Biochemist: The target is thioredoxin from Eubacteriales: MSVRANKDTFESEINEAEKLVIADFYSDSCVPCKRMSPLLAETEEEDPEGIKLVKLNINFDGETAQKYNVTSVPTLVFFKDGAEKARLTGAVKKAQLTETINSID

The starting nanobody, numbered sequentially, is: QLQLVESGGGLVQAGGSMRLSCAASGSIIDDAMGWHRQAPGKQRELVAAITAAQTRYDDSVKGRFTISRDNTKNTVYLQMNSLKVEDTAVYYCARLDIRGGRFRIYWGQGTQVTVSS

Structural biologist: Every structure and binding effect we discuss is computed rather than measured.

Biochemist: The binder's Gln54, in CDR2, rests against target Phe60. Would Gln54Lys bind less well than the start?

Structural biologist: No, it is predicted to bind about as well. Lysine only grazes the target's Asp28 and Phe60, apparently gaining little from its charge. The start remains the running best.

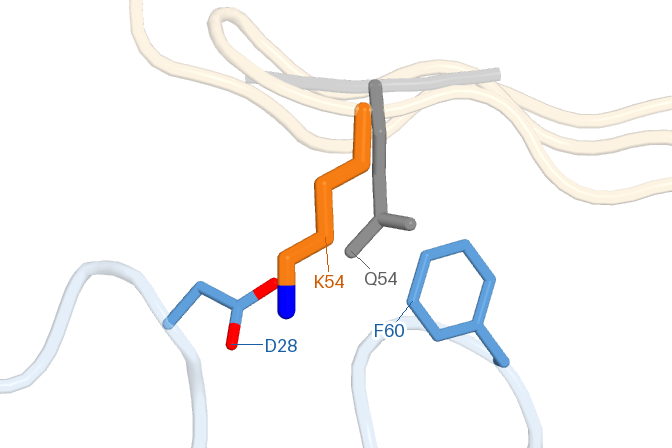
Gln54Lys near target Asp28 and Phe60, with the old side chain gray, the new one orange and target residues blue. Each close-up shows one of several predicted models, with close polar atoms joined by dashes; the text follows the consensus of the predictions, so the two can differ.

Biochemist: Binder Arg56 also leans on Phe60. Would skipping Gln54Phe+Arg56Tyr mean missing a better binder?

Structural biologist: No, predicted binding declines. The variant has no reliable placement on the target, so I can't describe its contacts or blame either swap individually.

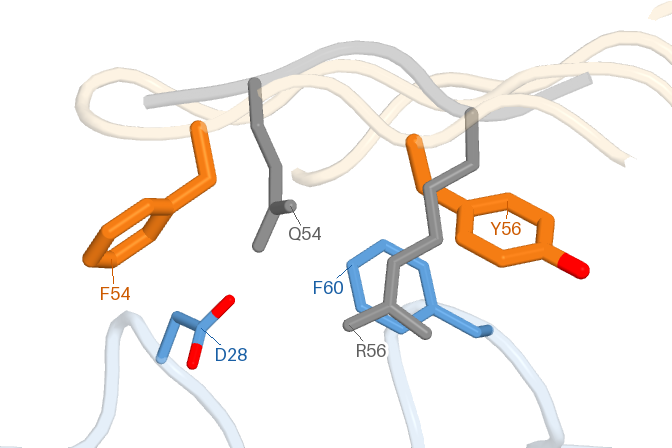
Gln54Phe+Arg56Tyr, with target Asp28 and Phe60.

Biochemist: Gly101 in CDR3 shares a backbone hydrogen bond with target Val73. Judge Gly101Arg: does binding drop?

Structural biologist: No, it is expected to hold steady. Arginine loses that bond and just brushes target Thr71 and Ser72. New contacts elsewhere, including a hydrogen bond from binder Thr51 to target Asp28, may compensate. Glycine stays.

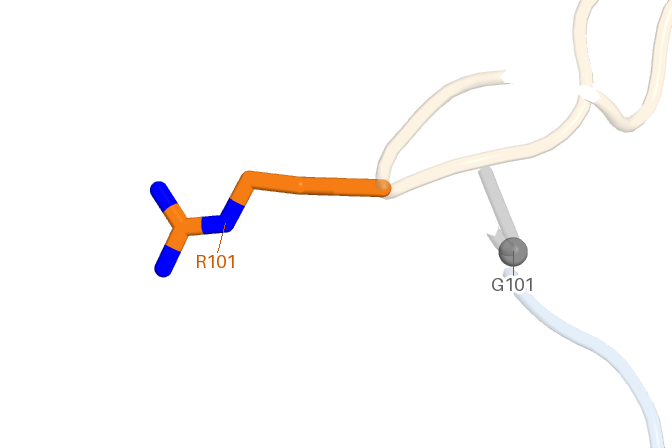
Gly101Arg, with the old binder laid onto the new pose.

Biochemist: Arg99 in CDR3 has no lasting contact with the target. Is binding worse or better with Arg99Tyr?

Structural biologist: Far better, by prediction, and this becomes the running best. Tyrosine makes no steady contact either, so the contacts don't explain the gain. An effect on the loop's shape is one possibility.

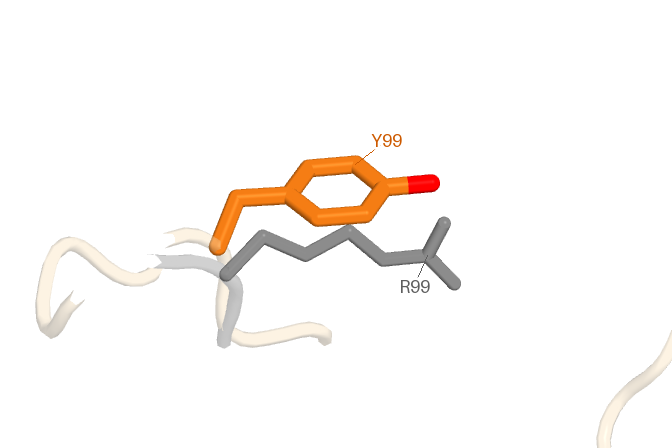
The Arg99Tyr swap in close-up.

Biochemist: Thr55 in CDR2 also lacks a steady target partner. Say we add Thr55Ile: gain, loss or no real change?

Structural biologist: No real change is predicted. Isoleucine finds no partner either, and binder Phe103 loses touch with target Gln66. The running best is unchanged.

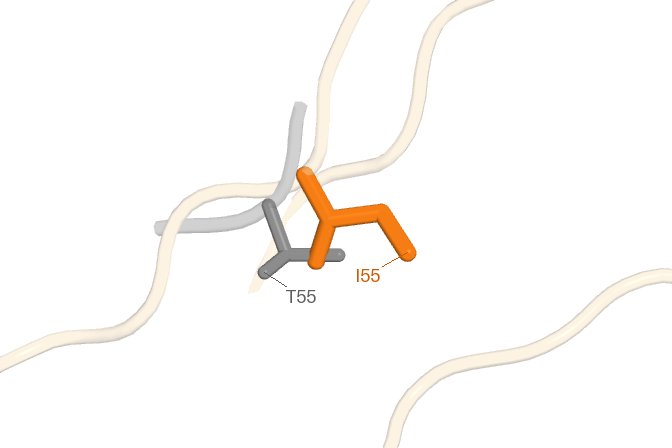
The Thr55Ile swap in close-up.

Biochemist: Back to binder Arg56, against target Phe60. Does Arg56Leu bind less well than the running best?

Structural biologist: No, about as well in the model. Leucine still meets Phe60, while binder Thr51 and Ala53 settle against target Asp28. Nonpolar contact probably matters more here than charge, but without a gain, arginine stays.

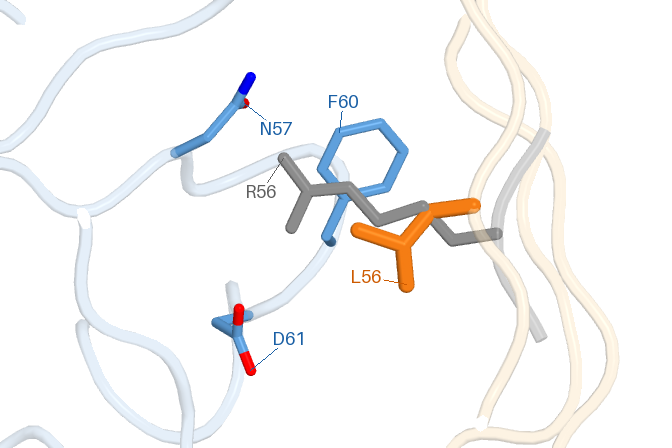
Arg56Leu, with target Asn57, Phe60 and Asp61.

Biochemist: Binder Gln54 now hydrogen-bonds to target Asp28 besides touching Phe60, and Leu96 in CDR3 sits against target Ile58. Would Gln54Phe+Leu96Gly bind less well?

Structural biologist: Yes, predicted binding is far weaker, with no dependable bound arrangement. Phenylalanine can't make glutamine's hydrogen bond, and glycine leaves nothing to cover Ile58. Either could hurt, and this step doesn't separate them.

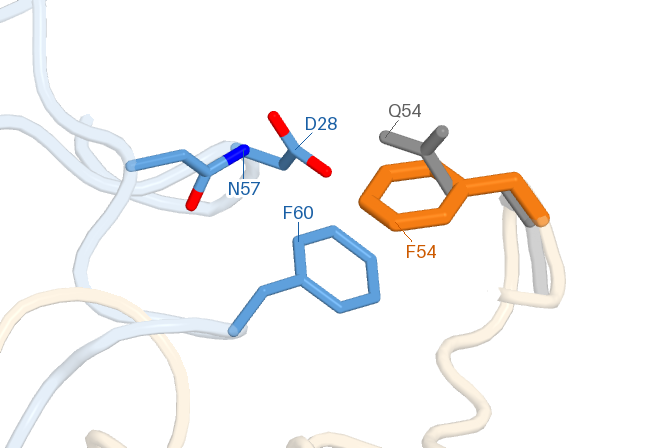
Gln54Phe, with the variant laid onto the earlier design's pose beside target Asp28, Asn57 and Phe60.

Biochemist: Ala49 in CDR2 touches target Phe60. If I left Ala49Tyr off the panel, would I miss a better binder?

Structural biologist: No, computed binding falls. Tyrosine hydrogen-bonds to target Asp28 and Asn57 and lies against Asn59 and Phe60. But binder Ala32 loses Asn59, and Thr51 loses both Asn59 and Phe60. The large ring seems to win its contacts by displacing its neighbors.

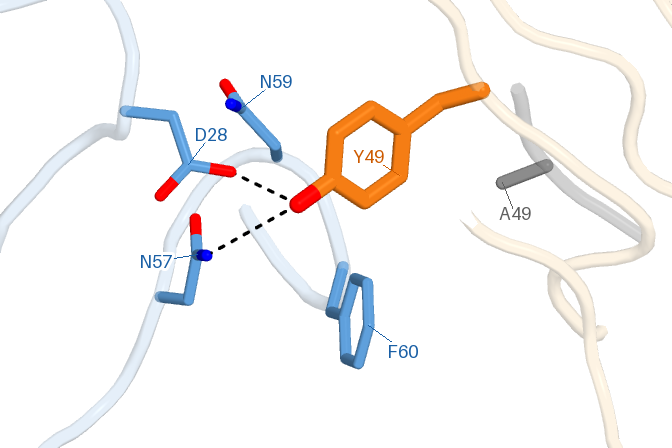
Ala49Tyr, with target Asp28, Asn57, Asn59 and Phe60.

Biochemist: Ala32 in CDR1 touches target Asn59, while binder Thr55 still has no partner. Judge Ala32Ser+Thr55Ile: does binding drop?

Structural biologist: No, it is predicted to climb, and both swaps join Arg99Tyr in the running best. Serine keeps the contact and adds a hydrogen bond to Asn59's backbone, while binder Ala53 reaches target Asp28. Ile55 has no steady contact and changed little alone, so serine's hydroxyl is the likelier cause, though the swaps could cooperate.

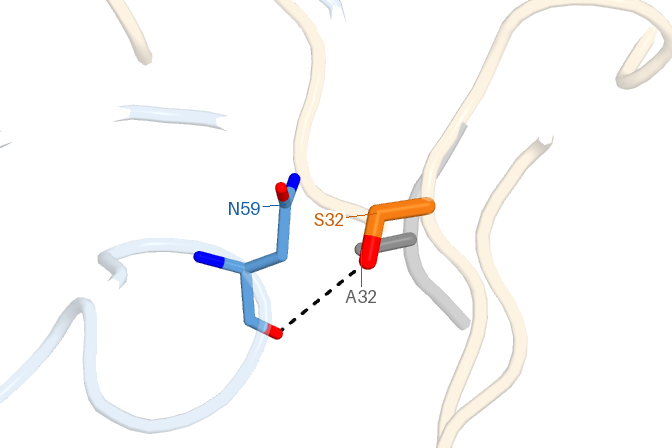
Ala32Ser, with target Asn59.

Biochemist: Thr51 in CDR2 now nestles among target Asp28, Asn59 and Phe60, hydrogen-bonding to Asp28. Is binding worse or better with Thr51Ala?

Structural biologist: Worse, in the prediction. Alanine keeps Asn59 and Phe60 but loses Asp28, as do binder Ala53 and Gln54, and framework Leu46 comes off Phe60. Threonine's hydroxyl probably helps hold the loop against that aspartate.

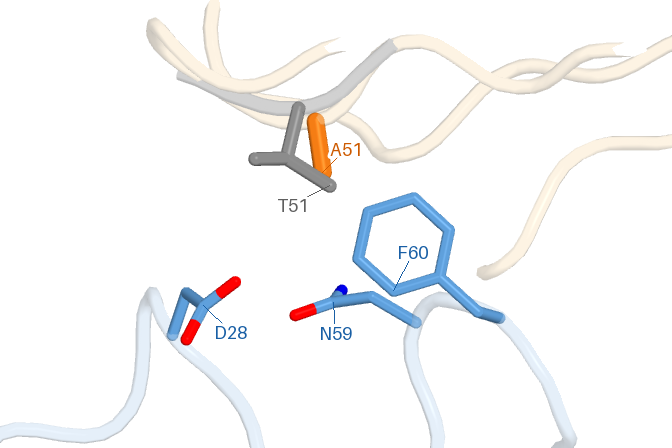
Thr51Ala, with target Asp28, Asn59 and Phe60.

Biochemist: Phe103 in CDR3 contacts target Ile58, Gln66, Val70, Thr71 and Ser72, with a backbone hydrogen bond to Thr71. Say we engineer in Phe103Ser: gain, loss or no real change?

Structural biologist: A large predicted loss, and no trustworthy pose emerges. Serine could still offer the backbone bond, so the missing ring, which fills a partly hydrophobic site, is the likely cause.

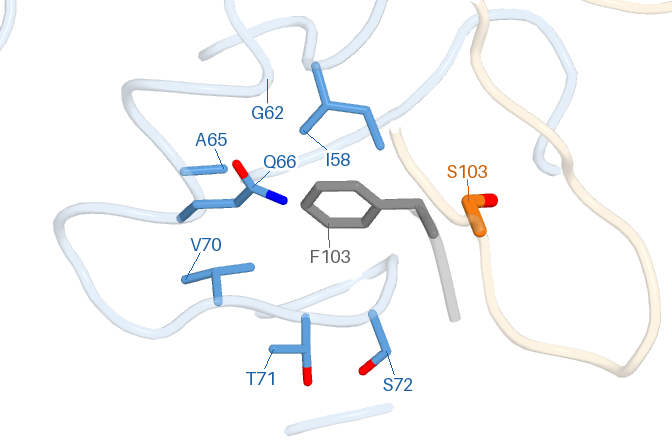
Phe103Ser, with the variant laid onto the earlier design's pose beside target Ile58, Gly62, Ala65, Gln66, Val70, Thr71 and Ser72.

Biochemist: Ile98 in CDR3 only skims target Ser27, Ser29, Ile58 and Val73. Does Ile98Thr bind less well than the running best?

Structural biologist: Yes, far less well as modelled. Threonine keeps just a faint touch on Ser29. Such light contacts hardly explain so large a fall, though isoleucine may help shield Ile58 and Val73 from water.

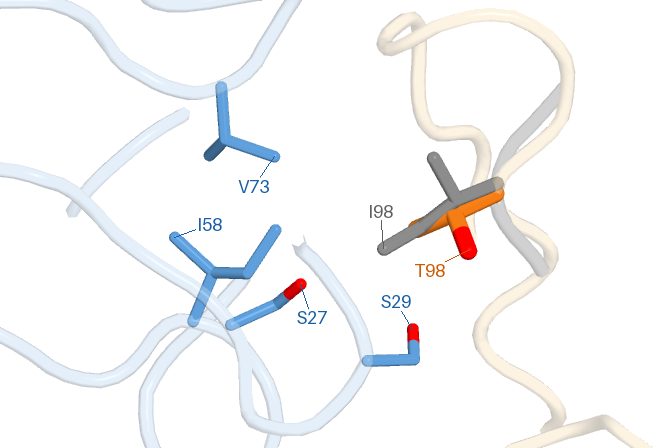
Ile98Thr, with target Ser27, Ser29, Ile58 and Val73.

Biochemist: Asp30 in CDR1 has no stable target contact. Would Asp30Ser bind less well?

Structural biologist: No, it is expected to bind better, and it enters the running best. Serine has no steady contact either, but neighboring Asp31 gains hydrogen bonds to target Ser29 and Asn59, while binder Ile105 leaves target Glu63. Removing an adjacent negative charge may let Asp31 settle into place.

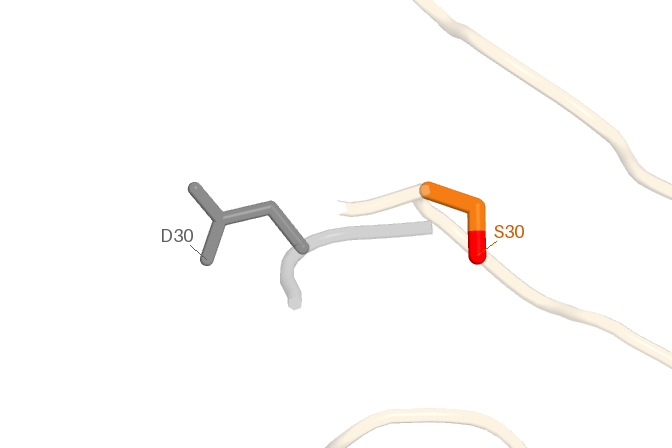
Asp30Ser, with the old binder laid onto the new pose.

Biochemist: Binder Thr51 bonds to target Asp28, and binder Leu96 covers target Ile58. Would passing over Thr51Val+Leu96Asp mean missing a better binder?

Structural biologist: No, predicted binding falls steeply, leaving no credible pose. Valine lacks threonine's hydroxyl, and aspartate would put a charge against hydrophobic Ile58. Both are plausible costs, but I can't apportion them.

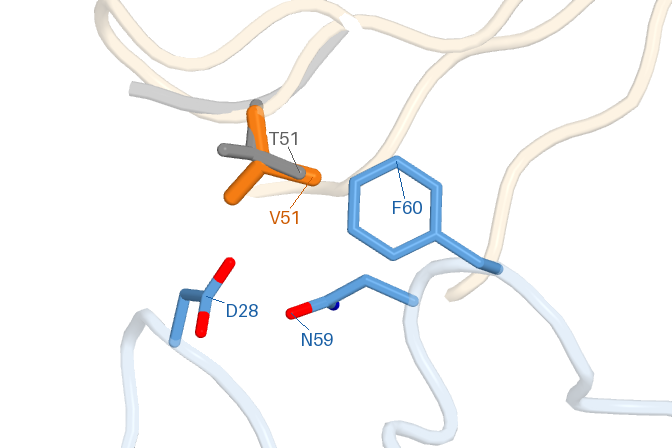
Thr51Val, with target Asp28, Asn59 and Phe60.

Biochemist: In CDR3, Leu96 meets target Ile58, and Ile105 meets Gly62 and Gln66 on a target helix. Judge Leu96Tyr+Ile105Tyr: does binding drop?

Structural biologist: Yes, computed binding drops sharply. Tyr96 hardly reaches target Ile58 and Asn59, although Tyr105 hydrogen-bonds to Ile58's backbone. Binder Asp31 loses its hydrogen bonds, and framework Arg44 its salt bridge to target Glu63. Together the rings may be too bulky to seat properly.

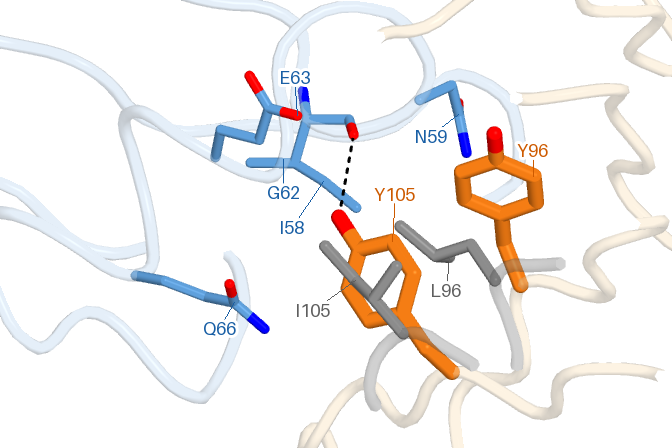
Leu96Tyr+Ile105Tyr, with target Ile58, Asn59, Gly62, Glu63 and Gln66.

Biochemist: Binder Gln54 still bonds to target Asp28 and touches Phe60. Is binding worse or better with Gln54Tyr?

Structural biologist: Far worse, the prediction says. Tyrosine lies against Asp28 without that bond or the Phe60 contact. Binder Thr51 also loses Asp28, and Asp31 its bond to target Asn59. Since lysine was tolerated in the starting design, I suspect the rigid ring disrupts this polar cluster.

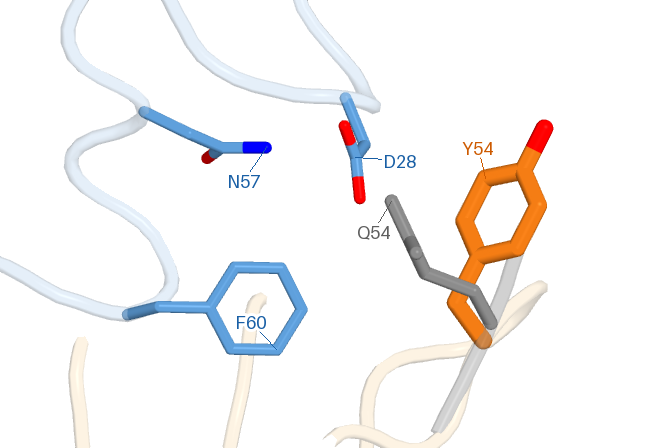
Gln54Tyr, with target Asp28, Asn57 and Phe60.

Biochemist: Which design ranks highest overall?

Structural biologist: Asp30Ser+Ala32Ser+Thr55Ile+Arg99Tyr, predicted to bind far better than the start, with a confidently modelled interface. Its sequence is: QLQLVESGGGLVQAGGSMRLSCAASGSIISDSMGWHRQAPGKQRELVAAITAAQIRYDDSVKGRFTISRDNTKNTVYLQMNSLKVEDTAVYYCARLDIYGGRFRIYWGQGTQVTVSS

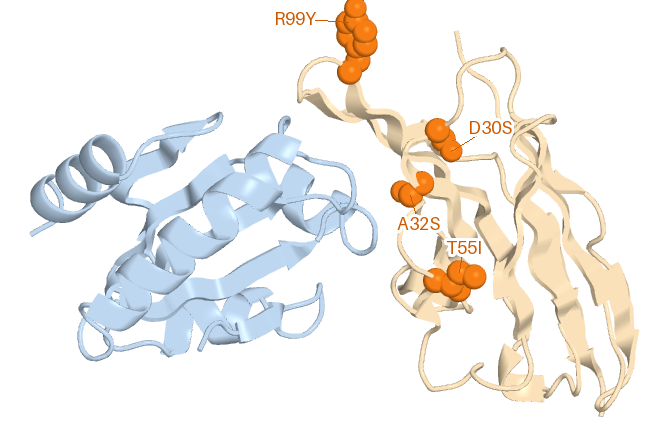
The whole final complex, with the target pale blue, the binder pale orange and side chains that differ from the start as orange spheres.

Biochemist: So what does this target want from a binder?

Structural biologist: The predictions favor a hydrophobic CDR3: Phe103's ring between target Ile58 and the Val70 to Val73 loop, aliphatic Leu96 and Ile98 near Ile58, and Ile105 against the helix. Framework Arg44 and Trp107 meet target Glu63, while binder Leu46, a small Ala49, and arginine or leucine at 56 border target Phe60.

Around target Asp28, Ser29 and Asn59, they favor hydrogen-bonding side chains: the binder's Asp31, Ser32, Thr51 and Gln54. They also prefer Ser30 and Tyr99, though neither steadily touches the target. They argue against aromatic rings at binder positions 49 and 54, paired tyrosines at 96 and 105, removing the hydroxyl at 51, and smaller polar residues at 98 or 103.